# Designing a minibinder for a YbgC/YbaW acyl-CoA thioester hydrolase

The target is a YbgC/YbaW family acyl-CoA thioester hydrolase from Rikenellaceae.

Target sequence: MLNGNQYYMITTPIQLRFNDIDIQGHMYNGQYQHIFDLGKNEYFERVLGIEHMDGEQTVVTASSTTNFYVPVGMKDSIVIRTSIERVGTKSFTVFQQMVDRNTGTVKADSRTVLVGWNAVAKESFSIPDQWREKIEREEHFTE

Starting binder sequence: SVYFAGLVPVYLPGGYPKPFRSEEELENMSYEEFLRNAIEFLRELRDALRDDGYPEPAERVQEAVEAVKEMLEEYLASQ

The two are predicted to dock like this:
């Protein structure tokens, strides 16, 4: 148990549903992305104040890498930890872990590069200064 | 595994952010127009990744650009 850095990740408790689990008792691979997205939504809401994105100011997934270490079962107590590890000019990288709350075991992790996209103008956009400042404050990049 | 953004459905509960303004825009788009728009979208994505220091993802996106350009060339040749 180390102090300081671990309390900076937004933590999202997950209620597993019967439909998240396959006949063998393991989470469907497609559900991992959905569950990770719940963590992203909470981060966007709590840190950026965004409840949904419109067509002129949205993000698109440019790259996603997910590693699966331990299968998730219906009786597992899962939280998603979400942080942003890097902010570029037009992109930012979301790092997430799916963690067993009781054991601390990391069952999966994911890195997602999101790019600012204006779907009306059909062009990428620079991450707004307001978003950058809020992310940097949350993640402590400048300290 | 690299994932091509904007060409695959839904990353958020309750909605899908799309590279296009609306479902109506997509439904009214010819196949040629769709391929050309996809190429341009992927190029914008690649350039953003390169500028931000993600050369490996950018290379995967460039490979997608080349694949869609080949699809367009094959389509045009079949007319």
């Amino acid at each position: 148990m180390l102090n300081g850095n671990q309390y900076y990740m937004i933590t999202t408790p997950i209620q597993l549903r019967f439909n998240d689990i396959d006949i063998q008792g393991h989470m469907y691979n497609g559900q991992y992305q959905h569950i990770f997205d719940l963590g992203k939504n909470e981060y966007f809401e709590r840190v950026l104040g965004i409840e949904h994105m419109d067509g002129e100011q949205t993000v698109v997934t440019a790259s996603s890498t997910t590693n699966f270490y331990v299968p998730v079962g219906m009786k597992d107590s899962i939280v998603i930890r979400t942080s942003i590890e890097r902010v570029g000019t037009k992109s930012f990288t979301v790092f997430q872990q799916m963690v067993d709350r009781n054991t601390g075991t990391v069952k999966a992790d994911s890195r997602t590069v999101l790019v600012g996209w204006n779907a009306v103008a059909k062009e990428s956009f620079s991450i707004p200064d307001q978003w950058r400042e809020k992310i940097e404050r949350e993640e402590h990049f400048t300290e | 595994s690299v994932y091509f953004a904007g060409l695959v459905p839904v990353y958020l509960p309750g909605g899908y952010p799309k590279p296009f303004r609306s479902e109506e825009e997509l439904e009214n788009m010819s196949y040629e127009e769709f391929l050309r728009n996809a190429i341009e979208f992927l190029r914008e994505l690649r350039d953003a990744l390169r500028d931000d220091g993600y050369p490996e993802p950018a290379e995967r996106v460039q490979e997608a650009v080349e694949a869609v350009k080949e699809m367009l060339e094959e389509y045009l040749a079949s007319q």

All structures and binding outcomes here are computed predictions, and none has been measured.

## Glu44 to Tyr and Val61 to Ile

Problem: Binder Glu44, in helix 2, lies against target Trp117 and hydrogen-bonds to Ser124. Binder Val61, in helix 3, has no lasting target contact. What happens when they become Tyr and Ile?

Solution: Predicted affinity falls sharply, and the starting design remains the parent sequence. The mutant cannot be placed reliably on the target, and neither swap can be blamed alone.

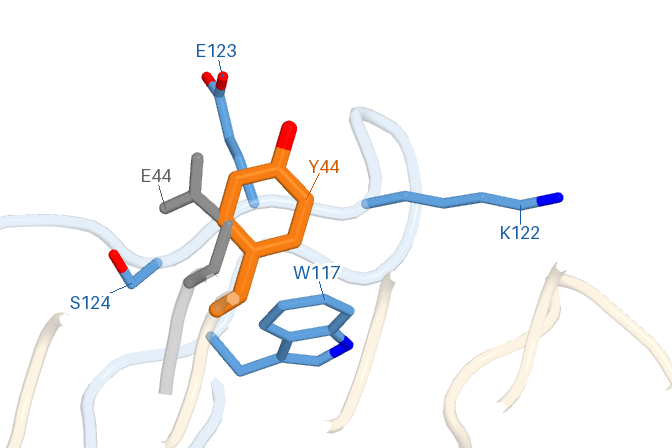
Glu44 to Tyr near target Trp117 and Ser124, with the old side chain gray, the new one orange and target residues blue. The close-ups each come from a single predicted structure, whose polar contacts are dashed; the text follows the consensus of the predictions, so the two can differ.

## Glu44 to His and Pro57 to Glu

Problem: Binder Glu44 contacts target Trp117 and Ser124, while binder Pro57, in helix 3, rests on target Ser63. How do His44 and Glu57 compare?

Solution: The predicted effect is positive, and both swaps enter the parent sequence. His44 meets target Trp117 and Glu123 but gives up hydrogen bonding to Ser124. Glu57 stays on Ser63, and binder Leu12 leaves target Asn41. Removing a negative charge near Glu123 may help, but either swap could be responsible.

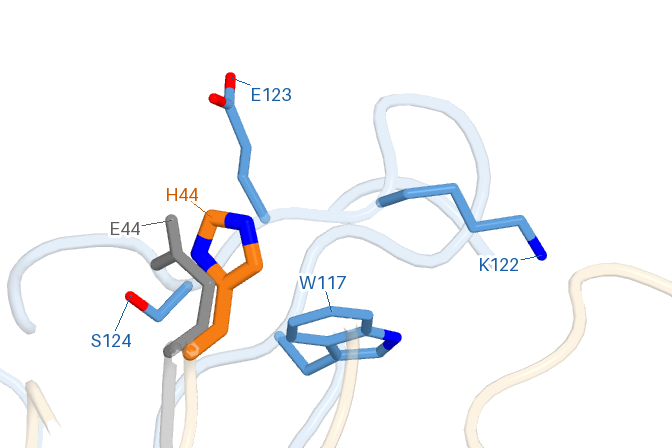
Glu44 to His beside target Trp117, Glu123 and Ser124.

## Leu45 to Tyr

Problem: Binder Leu45, in helix 2, sits against target Ala62 and Val115. Does Tyr suit this spot?

Solution: The swap is predicted to be very harmful and is dropped. No dependable binding arrangement emerges. A rigid ring with a hydroxyl probably fits this nonpolar patch poorly.

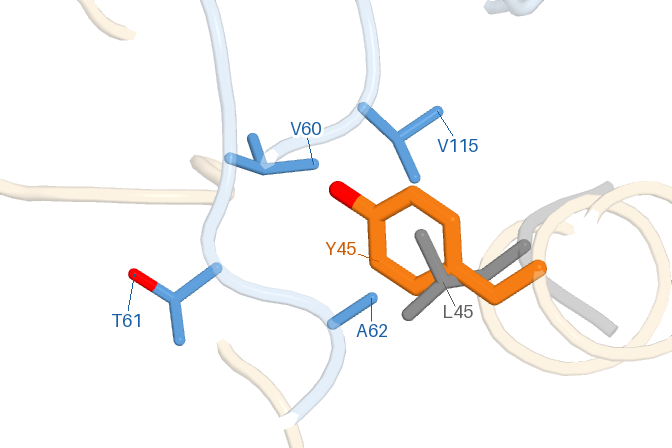
Leu45 to Tyr, overlaid on the earlier pose near target Ala62 and Val115.

## Phe41 to Val

Problem: Binder Phe41, in helix 2, contacts target Val60 and Trp117. What does Val do here?

Solution: The mutant is expected to be a much weaker binder, so Phe41 stays. Its placement on the target is uncertain. Val is also hydrophobic, but is probably too short to fill the ring's space.

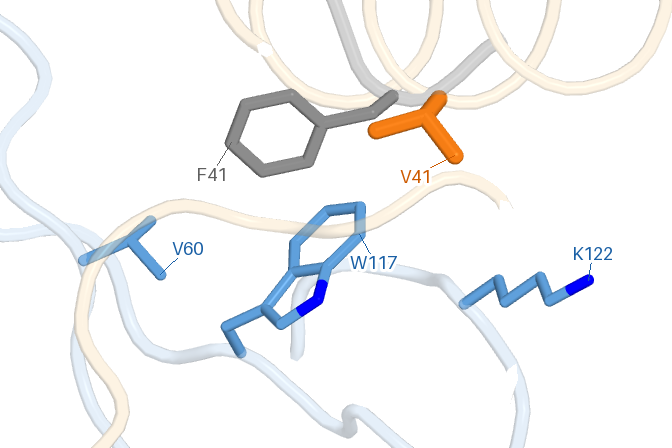
Phe41 to Val near target Val60 and Trp117.

## His44 to Phe and Tyr54 to Leu

Problem: Binder His44 touches target Trp117 and Glu123. Tyr54, in a binder loop, lies against target Arg86 and Val113 and hydrogen-bonds to Arg86 and Thr93. How do Phe44 and Leu54 fare?

Solution: Predicted affinity falls, and neither swap is kept. Both side chains retain their packing partners, but Leu54 lacks the tyrosine's hydrogen bonds. Binder Asp52 also loses its backbone bond to target Arg86, and binder Arg21 nears the like-charged target Lys122. Lost hydrogen bonding is a plausible cause, though Phe44 may contribute.

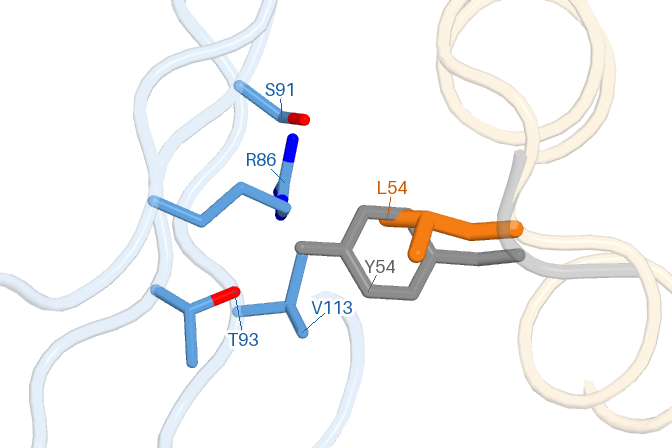
Tyr54 to Leu among target Arg86, Thr93 and Val113.

## Leu49 to Ala

Problem: Binder Leu49, in helix 2, rests on target Ala62. What follows from changing it to Ala?

Solution: The predicted effect is negative, so Leu49 stays. Ala49 makes no persistent target contact. Its methyl group seems too short to reach, and a new contact between binder Pro13 and target Asn41 apparently cannot compensate.

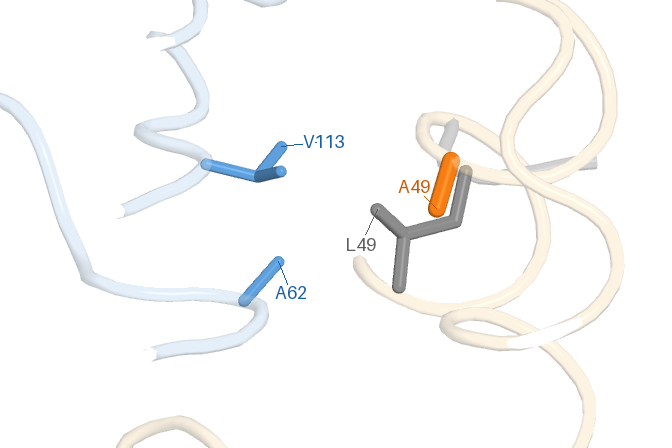
Leu49 to Ala near target Ala62 and Val113.

## Tyr3 to Leu

Problem: Tyr3, in a binder loop, lies against target Ser64. How does Leu compare?

Solution: The swap is predicted to be harmless, but brings no clear gain and is not kept. Leu3 only grazes Ser64, while binder Leu12 regains target Asn41. The ring's contact seems to matter little in this pose.

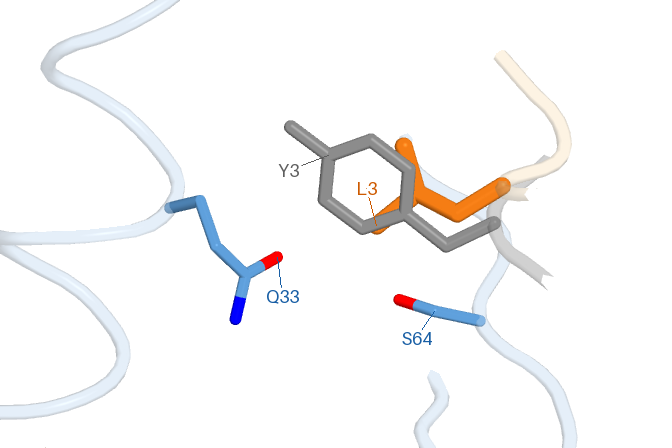
Tyr3 to Leu near target Gln33 and Ser64.

## Val2 to Ile

Problem: Val2, in a binder loop, brushes target Thr65. What does the slightly larger Ile do?

Solution: Predicted affinity holds about level, and the parent sequence keeps Val2. Ile2 finds no regular partner, so its extra carbon probably adds no useful packing.

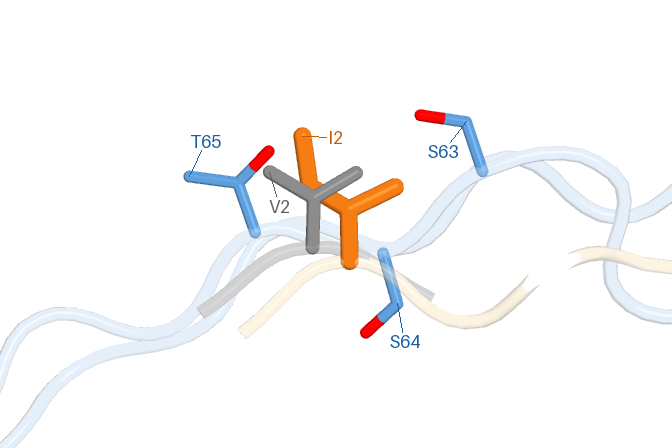
Val2 to Ile near target Ser63, Ser64 and Thr65.

## Phe20 to Met and Glu57 to Tyr

Problem: Binder Phe20, in strand 2, lightly touches target Ala119 and Lys122, and binder Glu57 meets target Ser63. What is the effect of Met20 with Tyr57?

Solution: The pair is predicted to be very harmful and is discarded. With no reliable bound structure, contacts cannot explain the loss, and either swap or both could cause it.

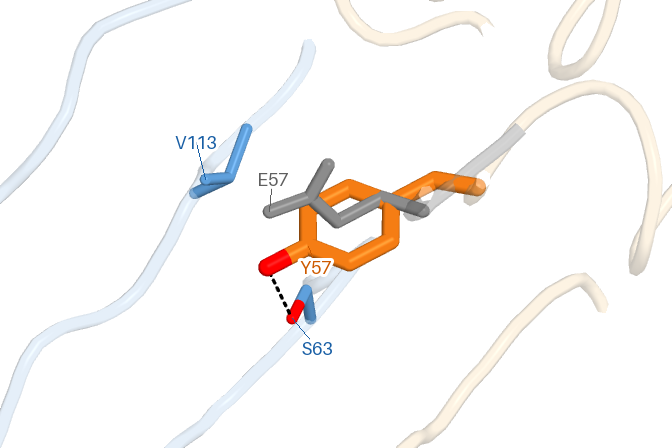
Glu57 to Tyr near target Ser63 and Val113.

## His44 to Ile

Problem: Binder His44 lies against target Trp117 and Glu123. How does the branched, nonpolar Ile fare?

Solution: This mutant is expected to be a weaker binder, so His44 remains. The binder shifts, and Ile44 keeps target Trp117 but trades Glu123 for Ser124. Binder Tyr11 gains a backbone hydrogen bond to target Asp37. A flat, polar ring may suit this partly polar site better than a branched hydrocarbon.

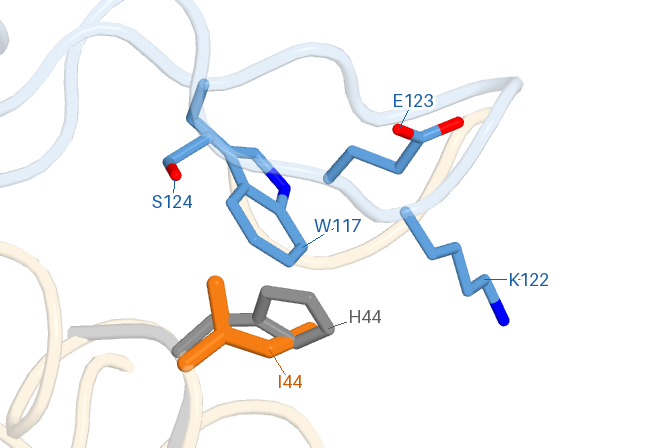
His44 to Ile beside target Trp117, Glu123 and Ser124.

## Lys18 to Ile

Problem: Binder Lys18, in strand 2, makes only glancing contact with target Val60, Trp117 and Ala119. What happens with Ile?

Solution: Predicted affinity rises sharply, and Ile18 joins the parent sequence. Ile18 itself has no consistent target contact. The binder repositions, bringing its Ala5 onto target Met53 and its Leu7 onto target Thr58 and Ala119. The benefit may be indirect: Ile favors strand structure, and the swap removes a charge beside a hydrophobic surface.

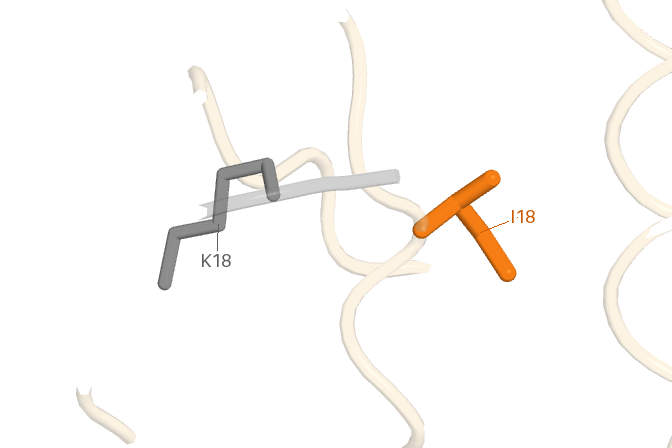
Lys18 to Ile, with the old binder overlaid on the new pose and no target residue near enough to draw.

## Tyr16 to Met

Problem: Binder Tyr16, in strand 2, just reaches target Ala62. What does a flexible Met change?

Solution: The predicted effect is neutral, and Tyr16 is retained. Met16 settles more fully against Ala62, but covering so small a side chain presumably gains little.

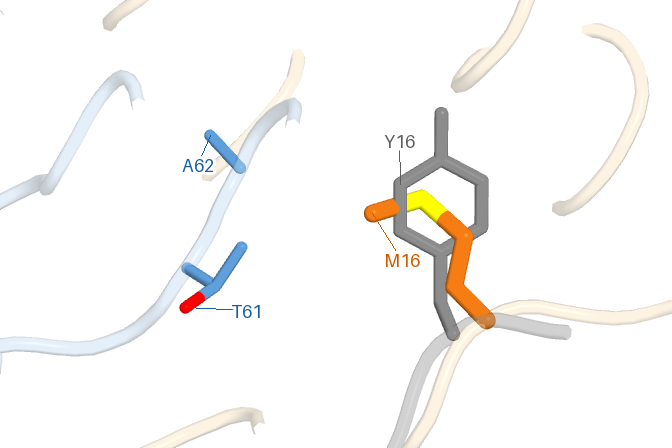
Tyr16 to Met near target Thr61 and Ala62.

## Arg21 to Glu

Problem: Arg21, in a binder loop, rests on target Ala119 and Val120. What does reversing its charge with Glu do?

Solution: The swap is predicted to be helpful and passes into the parent sequence. Glu21 touches only Val120, and binder Ala5 leaves target Met53, so packing does not explain the gain. Removing a positive charge near target Lys122 may relieve repulsion.

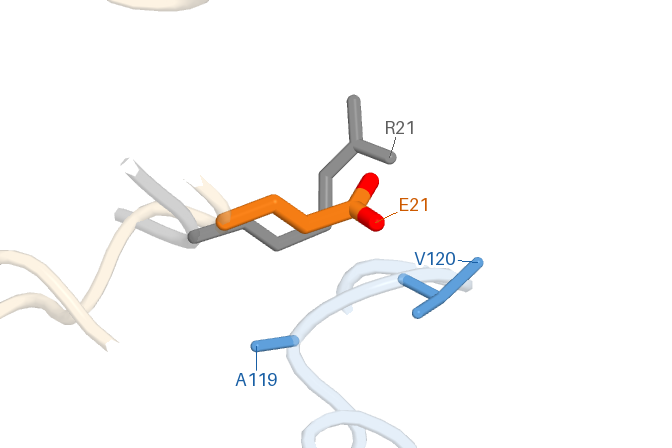
Arg21 to Glu beside target Ala119 and Val120.

## Asp52 to Leu

Problem: Binder Asp52, in helix 2, sits against target Gly88 and Thr89. It hydrogen-bonds to the backbone of Thr89, Lys90 and Ser91 and to the Ser91 side chain, while its own backbone bonds to Arg86. How does Leu compare?

Solution: Predicted affinity is about unchanged, and Asp52 stays. Leu52 keeps the backbone bond and nestles against target Arg86, Val87, Ser91, Phe92 and Val113. This new packing plausibly offsets the lost hydrogen bonds, which include that from binder Tyr54 to Arg86.

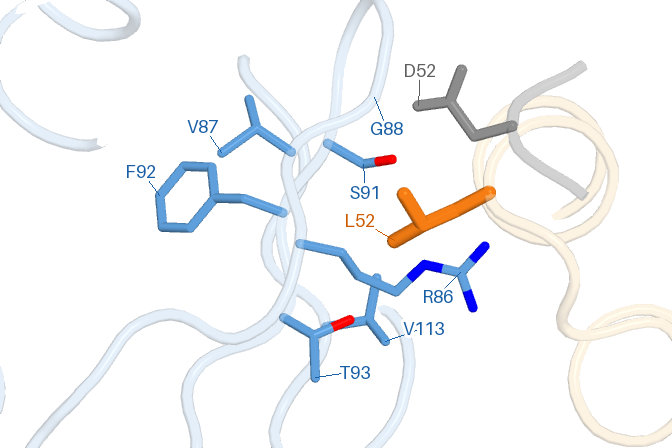
Asp52 to Leu among target Arg86, Val87, Ser91, Phe92 and Val113.

## Leu45 to Phe

Problem: Binder Leu45 contacts target Ala62 and Val115. How does the nonpolar ring of Phe fare?

Solution: The predicted effect is strongly negative, and the swap is rejected. Phe45 keeps those partners and adds target Val60. However, binder residues Phe41, Tyr16 and Ala48 lose target Val60, Ala62 and Val115, respectively. The ring appears to crowd out its neighbors.

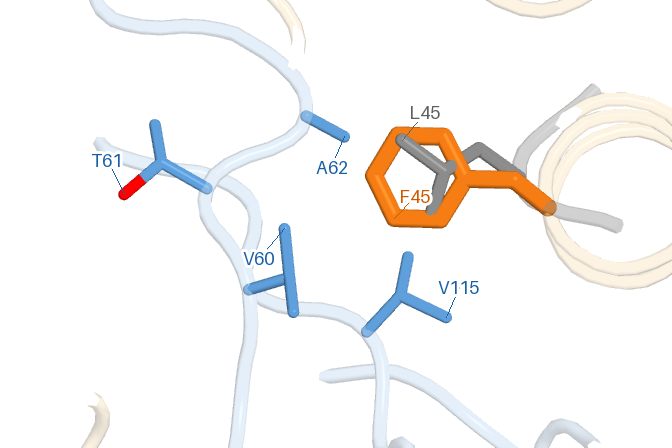
Leu45 to Phe against target Val60, Ala62 and Val115.

## Leu45 to Ser

Problem: What if binder Leu45, on target Ala62 and Val115, becomes a small, polar Ser?

Solution: A much weaker binder is expected, so Leu45 stays. Ser45 only skims Ala62 and misses Val115, while binder Tyr16 also loses Ala62. New contacts at the binder's N-terminus seem unable to replace this hydrophobic packing.

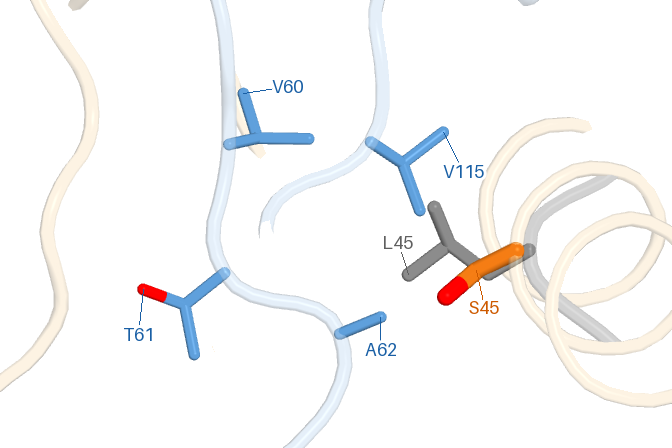
Leu45 to Ser near target Ala62 and Val115.

## Glu21 to Leu

Problem: Binder Glu21 touches target Val120. What does an uncharged Leu do?

Solution: The swap is predicted to be harmless, with no clear benefit, and Glu21 is kept. Leu21 reaches both Ala119 and Val120 on the target. Since Leu and Glu perform alike, the earlier gain probably owes more to removing Arg than to adding a negative charge.

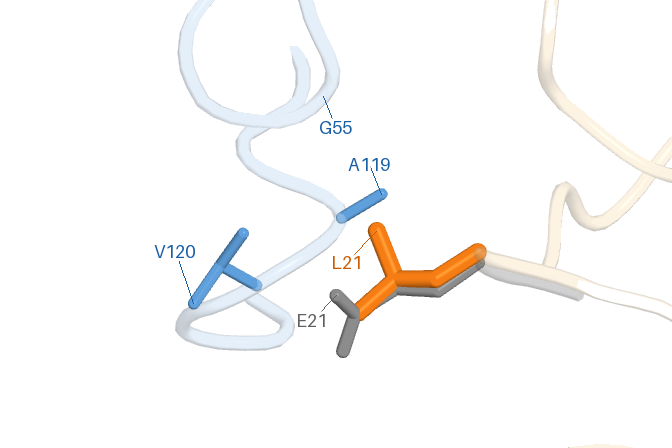
Glu21 to Leu near target Gly55, Ala119 and Val120.

## Leu45 to Arg

Problem: Binder Leu45 covers target Ala62 and Val115. How does a long, charged Arg compare?

Solution: Predicted affinity falls steeply, leaving the parent sequence as it is. Arg45 keeps Ala62 and hydrogen-bonds to the backbone of target Thr61, but loses Val115. Binder Leu7, Tyr16 and Glu21 also lose contacts. The new bond probably cannot repay the cost of putting a bulky, charged group on a nonpolar patch.

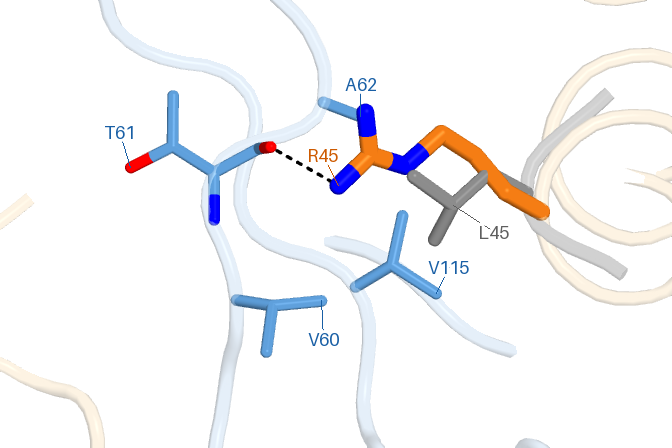
Leu45 to Arg near target Thr61, Ala62 and Val115.

## The final design

The best design carries Lys18 to Ile, Arg21 to Glu, Glu44 to His and Pro57 to Glu. It is expected to be a much stronger binder than the start, and its interface is modelled with confidence.

Final binder sequence: SVYFAGLVPVYLPGGYPIPFESEEELENMSYEEFLRNAIEFLRHLRDALRDDGYPEEAERVQEAVEAVKEMLEEYLASQ

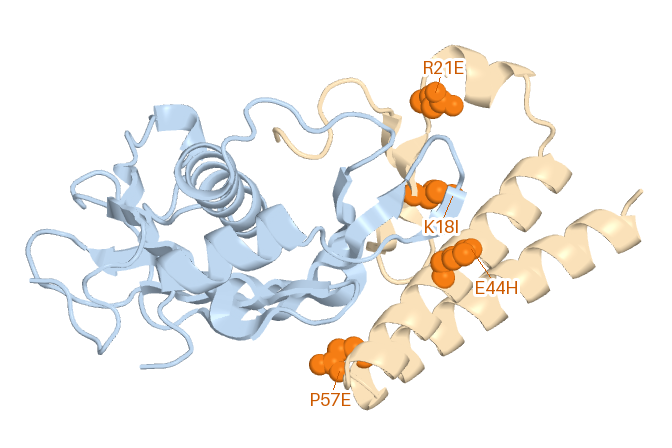
The final complex, with the target pale blue, the binder pale orange and side chains that differ from the start as orange spheres.

## What this target wants from a binder

The predictions favor a closely fitted hydrophobic face on binder helix 2: Phe41 on target Val60 and Trp117, Leu45 on target Ala62 and Val115, and Leu49 on target Ala62 and Val113. They argue against shortening positions 41 or 49, and strongly against aromatic, small polar or positively charged replacements for Leu45.

Around that face, they favor His over Ile at binder position 44, beside target Trp117 and Glu123. Binder Tyr54, hydrogen-bonded to target Arg86 and Thr93, and binder Glu57, on target Ser63, seem worth keeping, though neither is tested alone. Binder position 52 accepts either hydrogen-bonding Asp or hydrophobic Leu.

In and just beyond binder strand 2, the predictions favor Ile at position 18 and Glu or Leu at position 21, avoiding the positively charged Lys18 and Arg21.